Student: The target is a PAAR repeat-containing protein from Burkholderiaceae, and the binder is an antibody Fv.

Target sequence: MATMLAIKGNRTTTGGQVLEGDENFSDENGALAKDGGLASCGRCGHPGPMLGTAQGWGLTGATAAVKDNDIVACQCPRGVNRVIARSEYYDG

Starting design: VH: EVQLVQSGAEVKKPGSSVKVSCKASGYTFTYSYIHWVRQAPGQGLEWIGEILPLFGITKYNQKFKDRATLTVDKSTSTAYMELSSLRSEDTAVYYCARSDGRSKELPFEVWGQGTLVTVSS VL: DIQMTQSPSSVSASVGDRVTITCKASQSIDDELAWYQQKPGKSPKLLIYKDNTLASGVPSRFSDSGSGTDFTLTISSLQPEDFATYFCQQYKDYPDTFGGGTKVEIK

Predicted structure:
């Protein structure tokens, strides 16, 4: 089953957003988010890195893209802040 | 399958430190939270802290913040818990446990076999 | 910290009995609660988490119920391998906290 991938500007479950994307993997639909890229958090106010789980994308400086529902490791309890992917890119 | 194998039992003197290892196999180490939990003899479970290996991000129970240090070695898929300034009340079995960071829910689904740490004069 | 109060501390029961164990949180944890089984000399084993989600290989005689602050674990028909200590755990907020345990003993 194909899973949507996140891009810069996508929201998170706590009202944050993906702050970074790979400029080398971008088009009119946005820049792909990378494993280790930052997202903000609307609950704790502290951004954190995304735990990107979509392997094999060959992104600049990272080996994984970010799937829908991947964790944002901000200061909230584990698993509270997650990426809501909205893009034309799919894993799988 | 998924396993967490811990280092062997230790006997320590008060005031010293102990470092317990937890080697993971059968899953992607960097996508998992590794938790440390202890159990004093005949007693309940007490969460010490967690580490997310991919980023080295730690959270500690405030009770242990000044004495516990959680680290990982990603190249060997091994997590470590160091507890300093040991006291007799630190005598316990120390467990590592894993939550799969790719899952929607994050219970402690896999546990190591435990490491007995005895602190005595 | 969220305190988890577990009762009873022990129960004596026979094979075939229905056993219930309760766990009360000091504040709402929604449904972010897990139950663990621990046999003497062994590490804890995950049984159930969230709203009645059984861990792999756990028999259907185990179930849980509740949300918010009041939770129960039920063993519908106790088997010989079920004599153990059971712990609840909230994983909603740091620090994770566990109930004090319930020892299920043969009568």
């Amino acid at each position: 089953m194909a899973t949507m991938l996140a891009i810069k500007g996508n929201r998170t479950t706590t009202g944050g957003q993906v702050l970074e994307g790979d400029e080398n993997f971008s088009d009119e639909n946005g820049a792909l988010a990378k494993d280790g890229g930052l997202a903000s958090c609307g609950r704790c106010g502290h951004p954190g890195p995304m735990l990107g789980t979509a392997q094999g994308w060959g992104l600049t400086g990272a080996t994984a893209a970010v799937k829908d529902n991947d964790i944002v490791a901000c200061q909230c309890p584990r698993g509270v802040n997650r990426v809501i992917a909205r893009s034309e890119y799919y894993d799988g | 399958e998924v396993q967490l194998v811990q280092s062997g039992a230790e006997v320590k003197k008060p005031g010293s430190s102990v470092k317990v290892s937890c080697k993971a196999s059968g899953y992607t180490f960097t996508y998992s939270y590794i938790h440390w939990v202890r159990q004093a003899p005949g007693q309940g479970l007490e969460w010490i802290g967690e580490i997310l290996p991919l980023f080295g991000i730690t959270k500690y129970n405030q009770k242990f913040k000044d004495r516990a240090t959680l680290t990982v070695d990603k190249s060997t898929s091994t997590a470590y818990m160091e507890l300093s300034s040991l006291r007799s009340e630190d005598t316990a079995v120390y467990y590592c446990a894993r939550s799969d960071g790719r899952s929607k829910e994050l219970p402690f689904e896999v546990w190591g076999q435990g490491t007995l740490v005895t602190v005595s004069s | 910290d969220i305190q988890m109060t577990q009762s009873p501390s022990s129960v004596s029961a026979s094979v075939g009995d229905r056993v219930t164990i309760t766990c009360k949180a000091s504040q709402s944890i929604d449904d972010e609660l897990a139950w663990y089984q621990q046999k003497p000399g062994k590490s804890p084993k995950l049984l159930i988490y969230k709203d009645n989600t059984l861990a792999s290989g756990v028999p259907s005689r185990f179930s849980d119920s509740g949300s918010g602050t009041d939770f129960t674990l039920t063993i519908s028909s106790l088997q010989p391998e079920d004599f153990a200590t059971y712990f609840c755990q909230q994983y909603k907020d740091y620090p994770d906290t566990f109930g004090g345990g319930t020892k299920v003993e043969i009568k």

How does the antibody sit on its target?

Tutor: Every structure here is modeled and every verdict on binding is a prediction from a computed score, not a measurement. Numbering runs sequentially along each chain.

Both antibody chains gather around R78, in a target loop. Heavy Y33, H35 and L106 pack against it, while heavy E50 and light D96 form salt bridges with it. Light Y94 hydrogen-bonds to its backbone and rests on target P77. Elsewhere, heavy F55 covers target G36, P49 and M50, and heavy Y31 and L54 meet target L51. Heavy S103 and K104 make backbone hydrogen bonds to target R82. This design is our first reference, and any mutant that beats the reference replaces it.

Student: What does heavy L106A do?

Tutor: It is predicted to bind far worse. The leucine, in CDR-H3, lies against target R78, and alanine is probably too short to offer that support. This is only an inference, because the mutant cannot be placed reliably on the target.

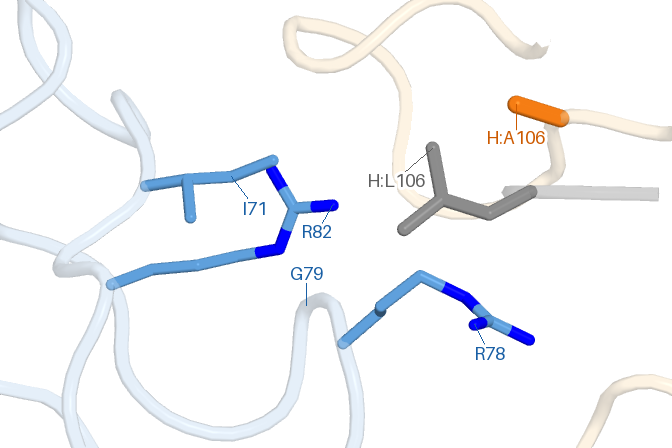
Heavy L106A near target I71, R78, G79 and R82, with the old side chain gray, the new one orange and target residues blue. Here and below, any dashes link polar atoms that lie close in one sampled model; a bond that most other predictions lack is treated as absent in the text.

Student: How about heavy G101V/K104S?

Tutor: Predicted affinity increases greatly, and this mutant becomes the reference. In CDR-H3, glycine only grazes target L51 and I71, whereas valine packs against both. Serine has just slight contact with target N69 and R82 in place of the lysine's backbone bond, and heavy K59 loses its packing on target Q75. Covering two hydrophobic side chains plausibly explains the gain, but the substitutions come together, so neither can take sole credit.

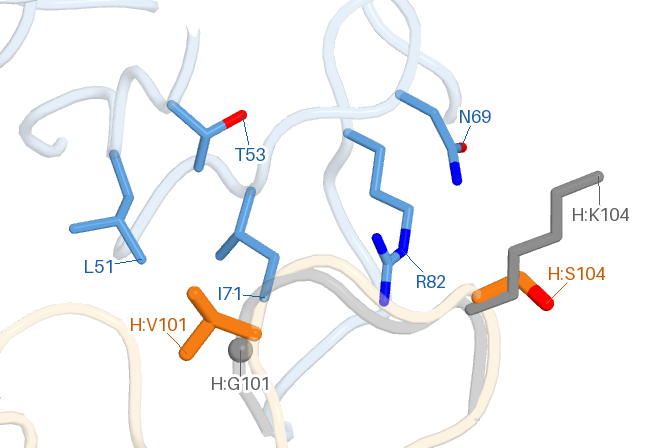
Heavy G101V/K104S with target L51, T53, N69, I71 and R82.

Student: And heavy Y33F/R102Y?

Tutor: That pair is inferior by the score. Phenylalanine in CDR-H1 keeps the contact with target R78 and adds I71, while tyrosine in CDR-H3 sits on target T53 as arginine does. A hydroxyl goes from one site and a positive charge from the other, but the contacts do not explain the decline.

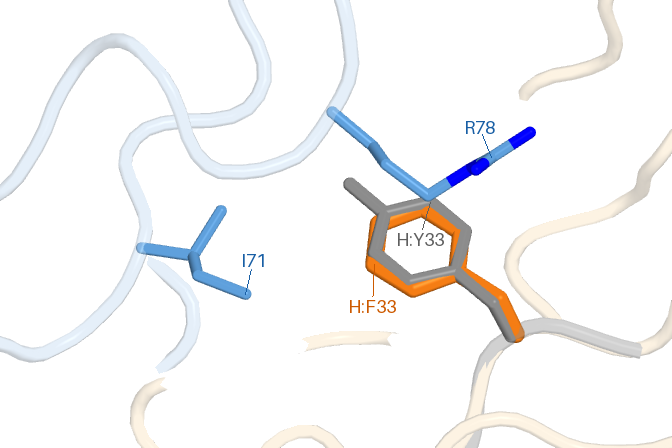
Heavy Y33F beside target I71 and R78.

Student: What happens with heavy S104T?

Tutor: Predicted affinity is about the same. Where serine only brushes the target, threonine makes a hydrogen bond to N69 and a backbone bond to R82. Such bonds may merely replace bonds to water, leaving little net gain. The reference keeps serine.

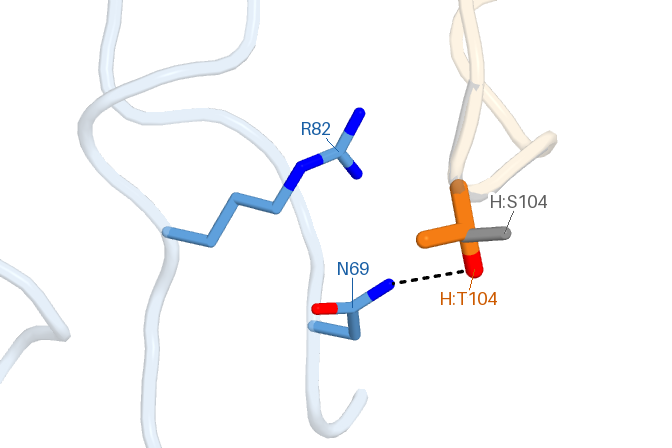
Heavy S104T with target N69 and R82.

Student: How does heavy V101R fare?

Tutor: It is predicted to be very harmful. Valine fits against target L51 and I71, but with arginine no dependable binding arrangement emerges. A long, charged side chain probably suits this hydrophobic patch poorly.

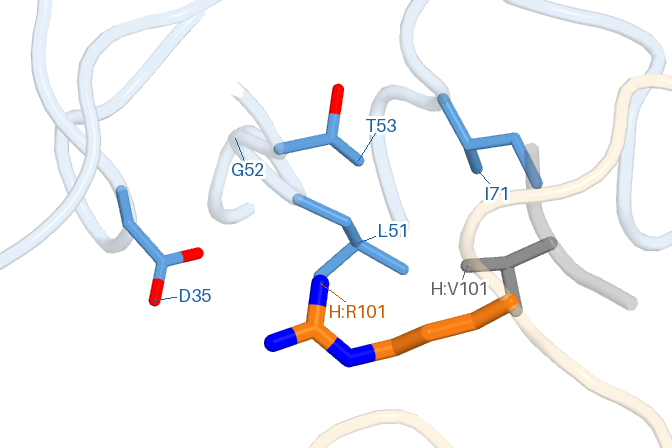
Heavy V101R among target D35, L51, G52, T53 and I71.

Student: What about heavy R102L?

Tutor: It is predicted to be harmless, with no real gain, so arginine stays. Leucine rests on target T53 just as arginine does, which suggests that this contact needs no positive charge.

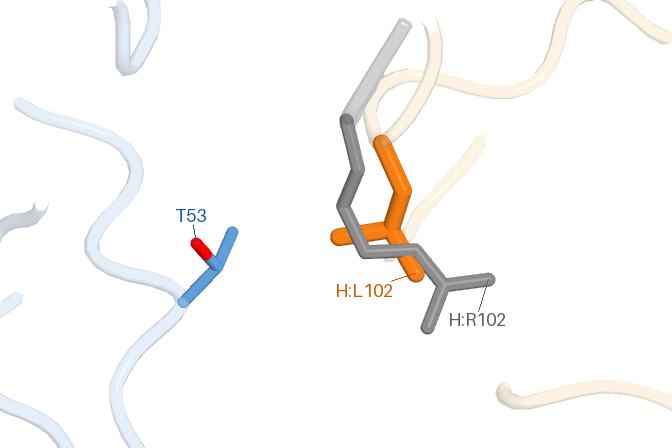
Heavy R102L beside target T53.

Student: What is the effect of heavy Y31N?

Tutor: Predicted affinity decreases. In the reference, this CDR-H1 tyrosine packs against target T53 and Q55 and hydrogen-bonds to Q55. Asparagine hardly reaches either. Although it can form hydrogen bonds, it seems to lack the length and broad ring that serve here.

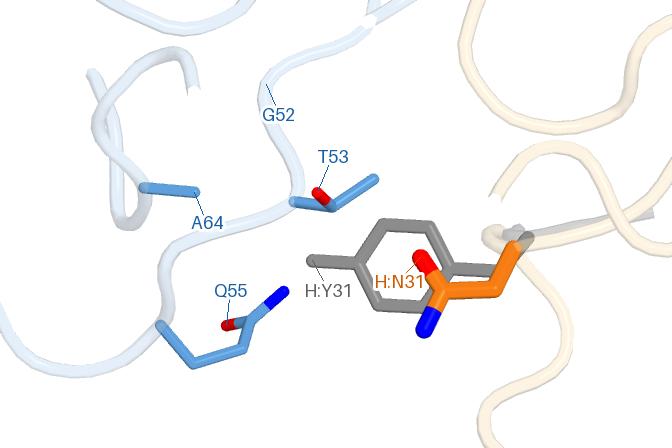
Heavy Y31N with target G52, T53, Q55 and A64.

Student: And heavy L106G?

Tutor: This mutant is far inferior by the score. Leucine packs against target I71 and R78 in the reference, while glycine scarcely meets R78, and light Y94 loses its packing there too. Heavy V101 gains a backbone bond to target R82 and heavy R102 a salt bridge to target D70, without making up the difference. Together with the alanine result, this suggests that the site needs leucine's bulk.

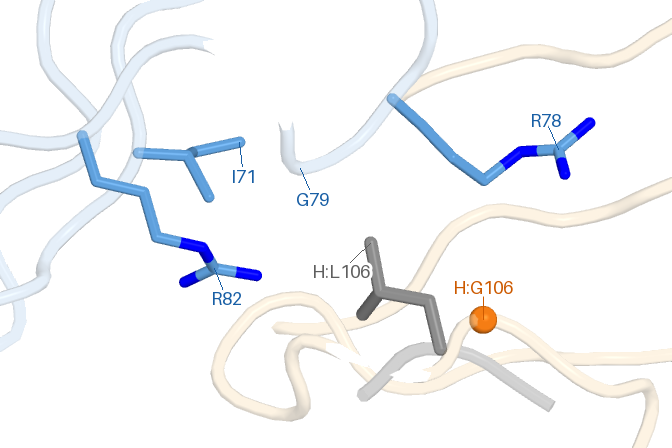
Heavy L106G near target I71, R78, G79 and R82.

Student: What does heavy P53V do?

Tutor: It is predicted to bind better, and the valine joins G101V/K104S in the reference. Neither proline nor valine at this CDR-H2 position makes lasting contact with the target, so the contacts offer no explanation. Removing proline's backbone constraint might let the neighboring residues settle better, but that is conjecture.

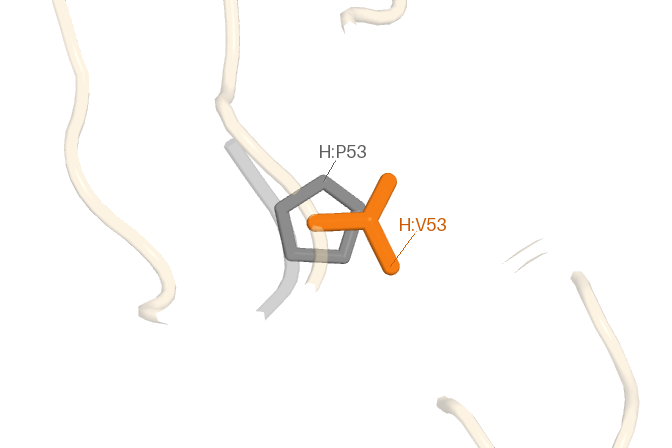
Heavy P53V, with no target residue close enough to be drawn.

Student: How does heavy F55R compare?

Tutor: It is predicted to bind worse. The CDR-H2 phenylalanine spans target G36, P49 and M50, in strands, and the adjoining L51. Arginine trades that packing for a salt bridge with target D35, and heavy Y31 and V101 both lose their hold on target L51. The charge pair apparently cannot repay the lost nonpolar contact.

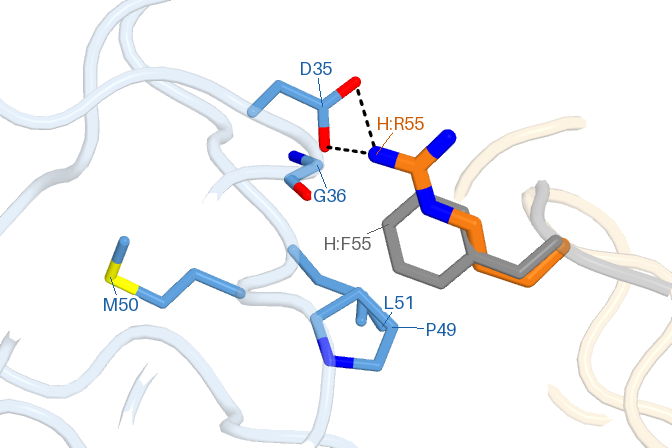
Heavy F55R with target D35, G36, P49, M50 and L51.

Student: What about heavy S104R/light D96L?

Tutor: Predicted affinity decreases sharply. In the current reference, heavy S104 has a backbone bond to target R82, and light D96, in CDR-L3, pairs with target R78. The mutant's placement is too uncertain to give contacts. Leucine cannot form that salt bridge, and an arginine near target R82 could be repelled, so either substitution may be responsible.

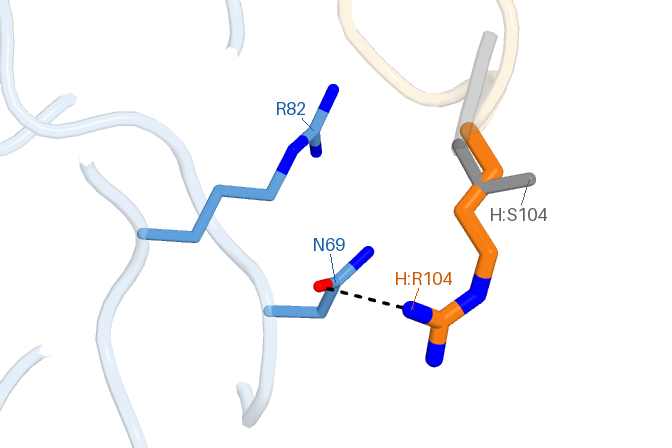
Heavy S104R near target N69 and R82.

Student: And heavy F55V?

Tutor: It is predicted to bind far worse. Of the whole target patch under the phenylalanine, valine only skims P49. Heavy Y31 also stops packing against target L51 and Q55. Being hydrophobic seems insufficient here without the reach and flat face of the ring.

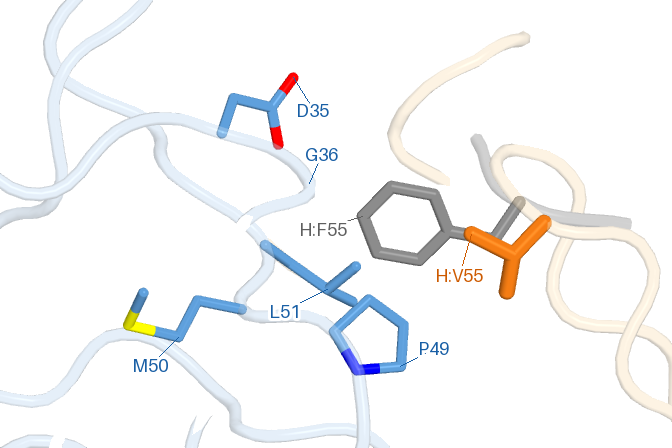
Heavy F55V with target D35, G36, P49, M50 and L51.

Student: What comes of light Y94W/D96Y?

Tutor: The pair is predicted to be very harmful. In the reference, light Y94 lies against target P77 and R78 and bonds to the R78 backbone, while light D96 supplies a salt bridge. No trustworthy pose is found for the mutant. It loses a negative charge, and its larger rings may crowd the target loop, but those effects cannot be separated.

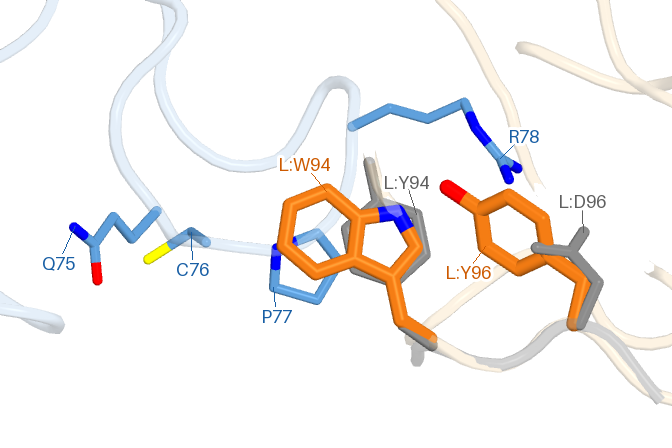
Light Y94W/D96Y laid onto the reference's pose, with target Q75, C76, P77 and R78.

Student: How about heavy Y33W/H35Q?

Tutor: By the score, it is far inferior. Both CDR-H1 positions still meet target R78: tryptophan packs against it and I71, and glutamine replaces histidine's packing with a hydrogen bond. However, heavy Y31 loses its packing on target Q55, heavy V101 its packing on target I71, and heavy S104 its bond to target R82. Reshaping this pocket may displace the surrounding contacts.

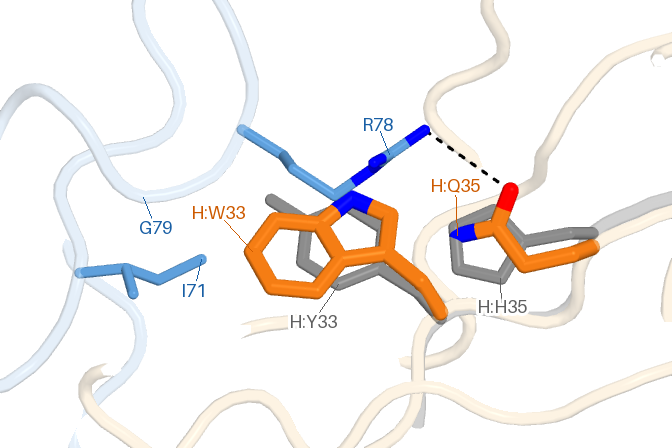
Heavy Y33W/H35Q with target I71, R78 and G79.

Student: What happens with heavy I34M/L106P?

Tutor: Predicted affinity decreases greatly. Heavy position 34 has no stable target contact with either side chain. Proline gives up leucine's contact with target R78, and heavy S104 loses its bond to target R82, though heavy L52 picks up target I71. Losing the leucine is the likelier cause, given the alanine and glycine mutants, but methionine could contribute.

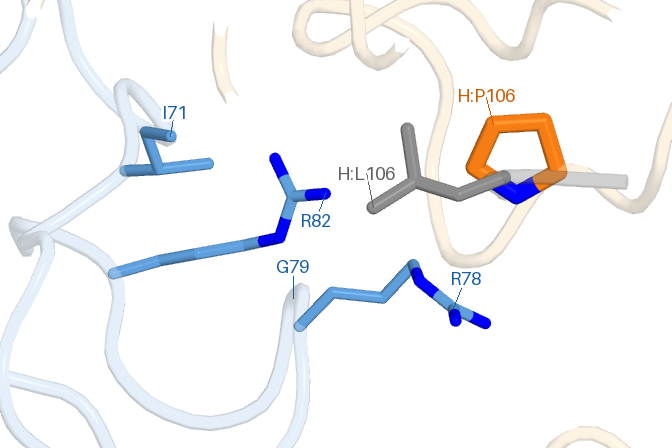
Heavy L106P near target I71, R78, G79 and R82.

Student: And heavy L54H?

Tutor: It is predicted to be helpful and is carried into the reference. Leucine at this CDR-H2 position packs against target L51. Histidine keeps that contact, and also packs against target D35 and hydrogen-bonds to it. A ring with polar nitrogens seems well suited to this boundary between a hydrophobic and an acidic residue.

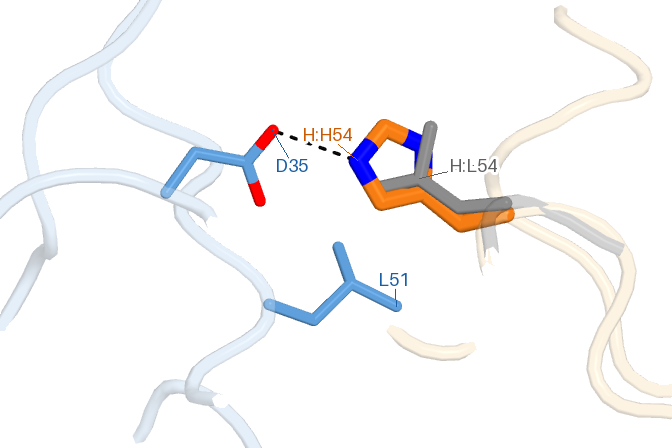
Heavy L54H beside target D35 and L51.

Student: What does light K92V do?

Tutor: Predicted affinity is essentially unchanged, so lysine stays. Both side chains only graze target P77, which suggests that this CDR-L3 position contributes little directly.

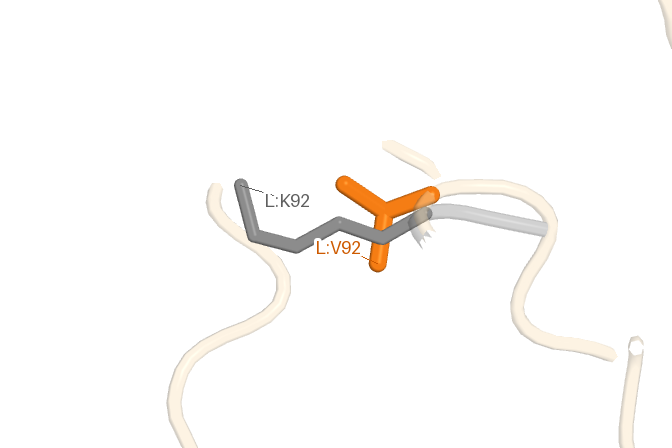
Light K92V, with no target residue near enough to be drawn.

Student: How does heavy F55M/light D96E fare?

Tutor: It is predicted to bind far worse. Methionine retains target P49 and L51 but lets go of G36 and M50. Glutamate preserves the salt bridge to target R78, and heavy L106 gains a backbone bond to that arginine, yet light Y94 no longer packs against it. Light K92 also comes close to the like charge of target R43. Reduced packing and a longer acid could both matter, however conservative each substitution looks.

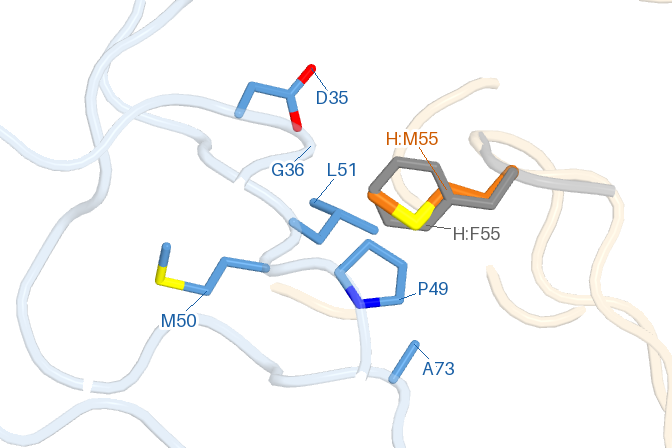
Heavy F55M with target D35, G36, P49, M50, L51 and A73.

Student: Which design ranks highest overall?

Tutor: The one carrying heavy P53V/L54H/G101V/K104S. It is predicted to bind far better than the starting design, and its interface is modeled with confidence.

Its sequence: VH: EVQLVQSGAEVKKPGSSVKVSCKASGYTFTYSYIHWVRQAPGQGLEWIGEILVHFGITKYNQKFKDRATLTVDKSTSTAYMELSSLRSEDTAVYYCARSDVRSSELPFEVWGQGTLVTVSS VL: DIQMTQSPSSVSASVGDRVTITCKASQSIDDELAWYQQKPGKSPKLLIYKDNTLASGVPSRFSDSGSGTDFTLTISSLQPEDFATYFCQQYKDYPDTFGGGTKVEIK

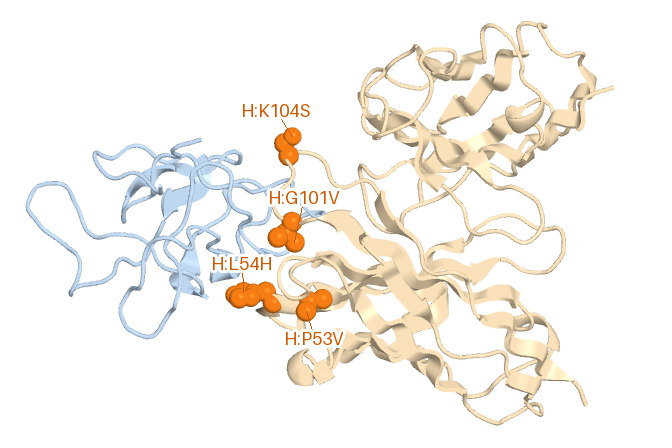
The whole final complex, with the target pale blue, the binder pale orange and the side chains of heavy P53V/L54H/G101V/K104S as orange spheres.

Student: So what does this target want from a binder?

Tutor: The predictions favor a pocket that both encloses target R78 and balances its charge. Heavy Y33, H35 and L106 and light Y94 form the walls, and heavy E50 and light D96 supply the acids.

They also favor covering the nonpolar surface around target P49, L51 and I71, with an aromatic ring at heavy 55 and a compact hydrophobic side chain at heavy 101. At the polar edges, rings that can hydrogen-bond do well: heavy H54 against target D35 and heavy Y31 against target Q55. Valine is preferred to proline at heavy 53, apparently through an indirect effect. Heavy 102, heavy 104 and light 92 each tolerate the lone substitution seen there.

The predictions argue against shrinking heavy L106 or Y31, putting arginine at heavy 55 or 101, and giving up the ring of heavy F55. Changes to heavy Y33 and H35 or light Y94 and D96 also call for caution, though that evidence comes only from paired substitutions. A new hydrogen bond or salt bridge is not enough by itself, and is most promising when the existing packing survives.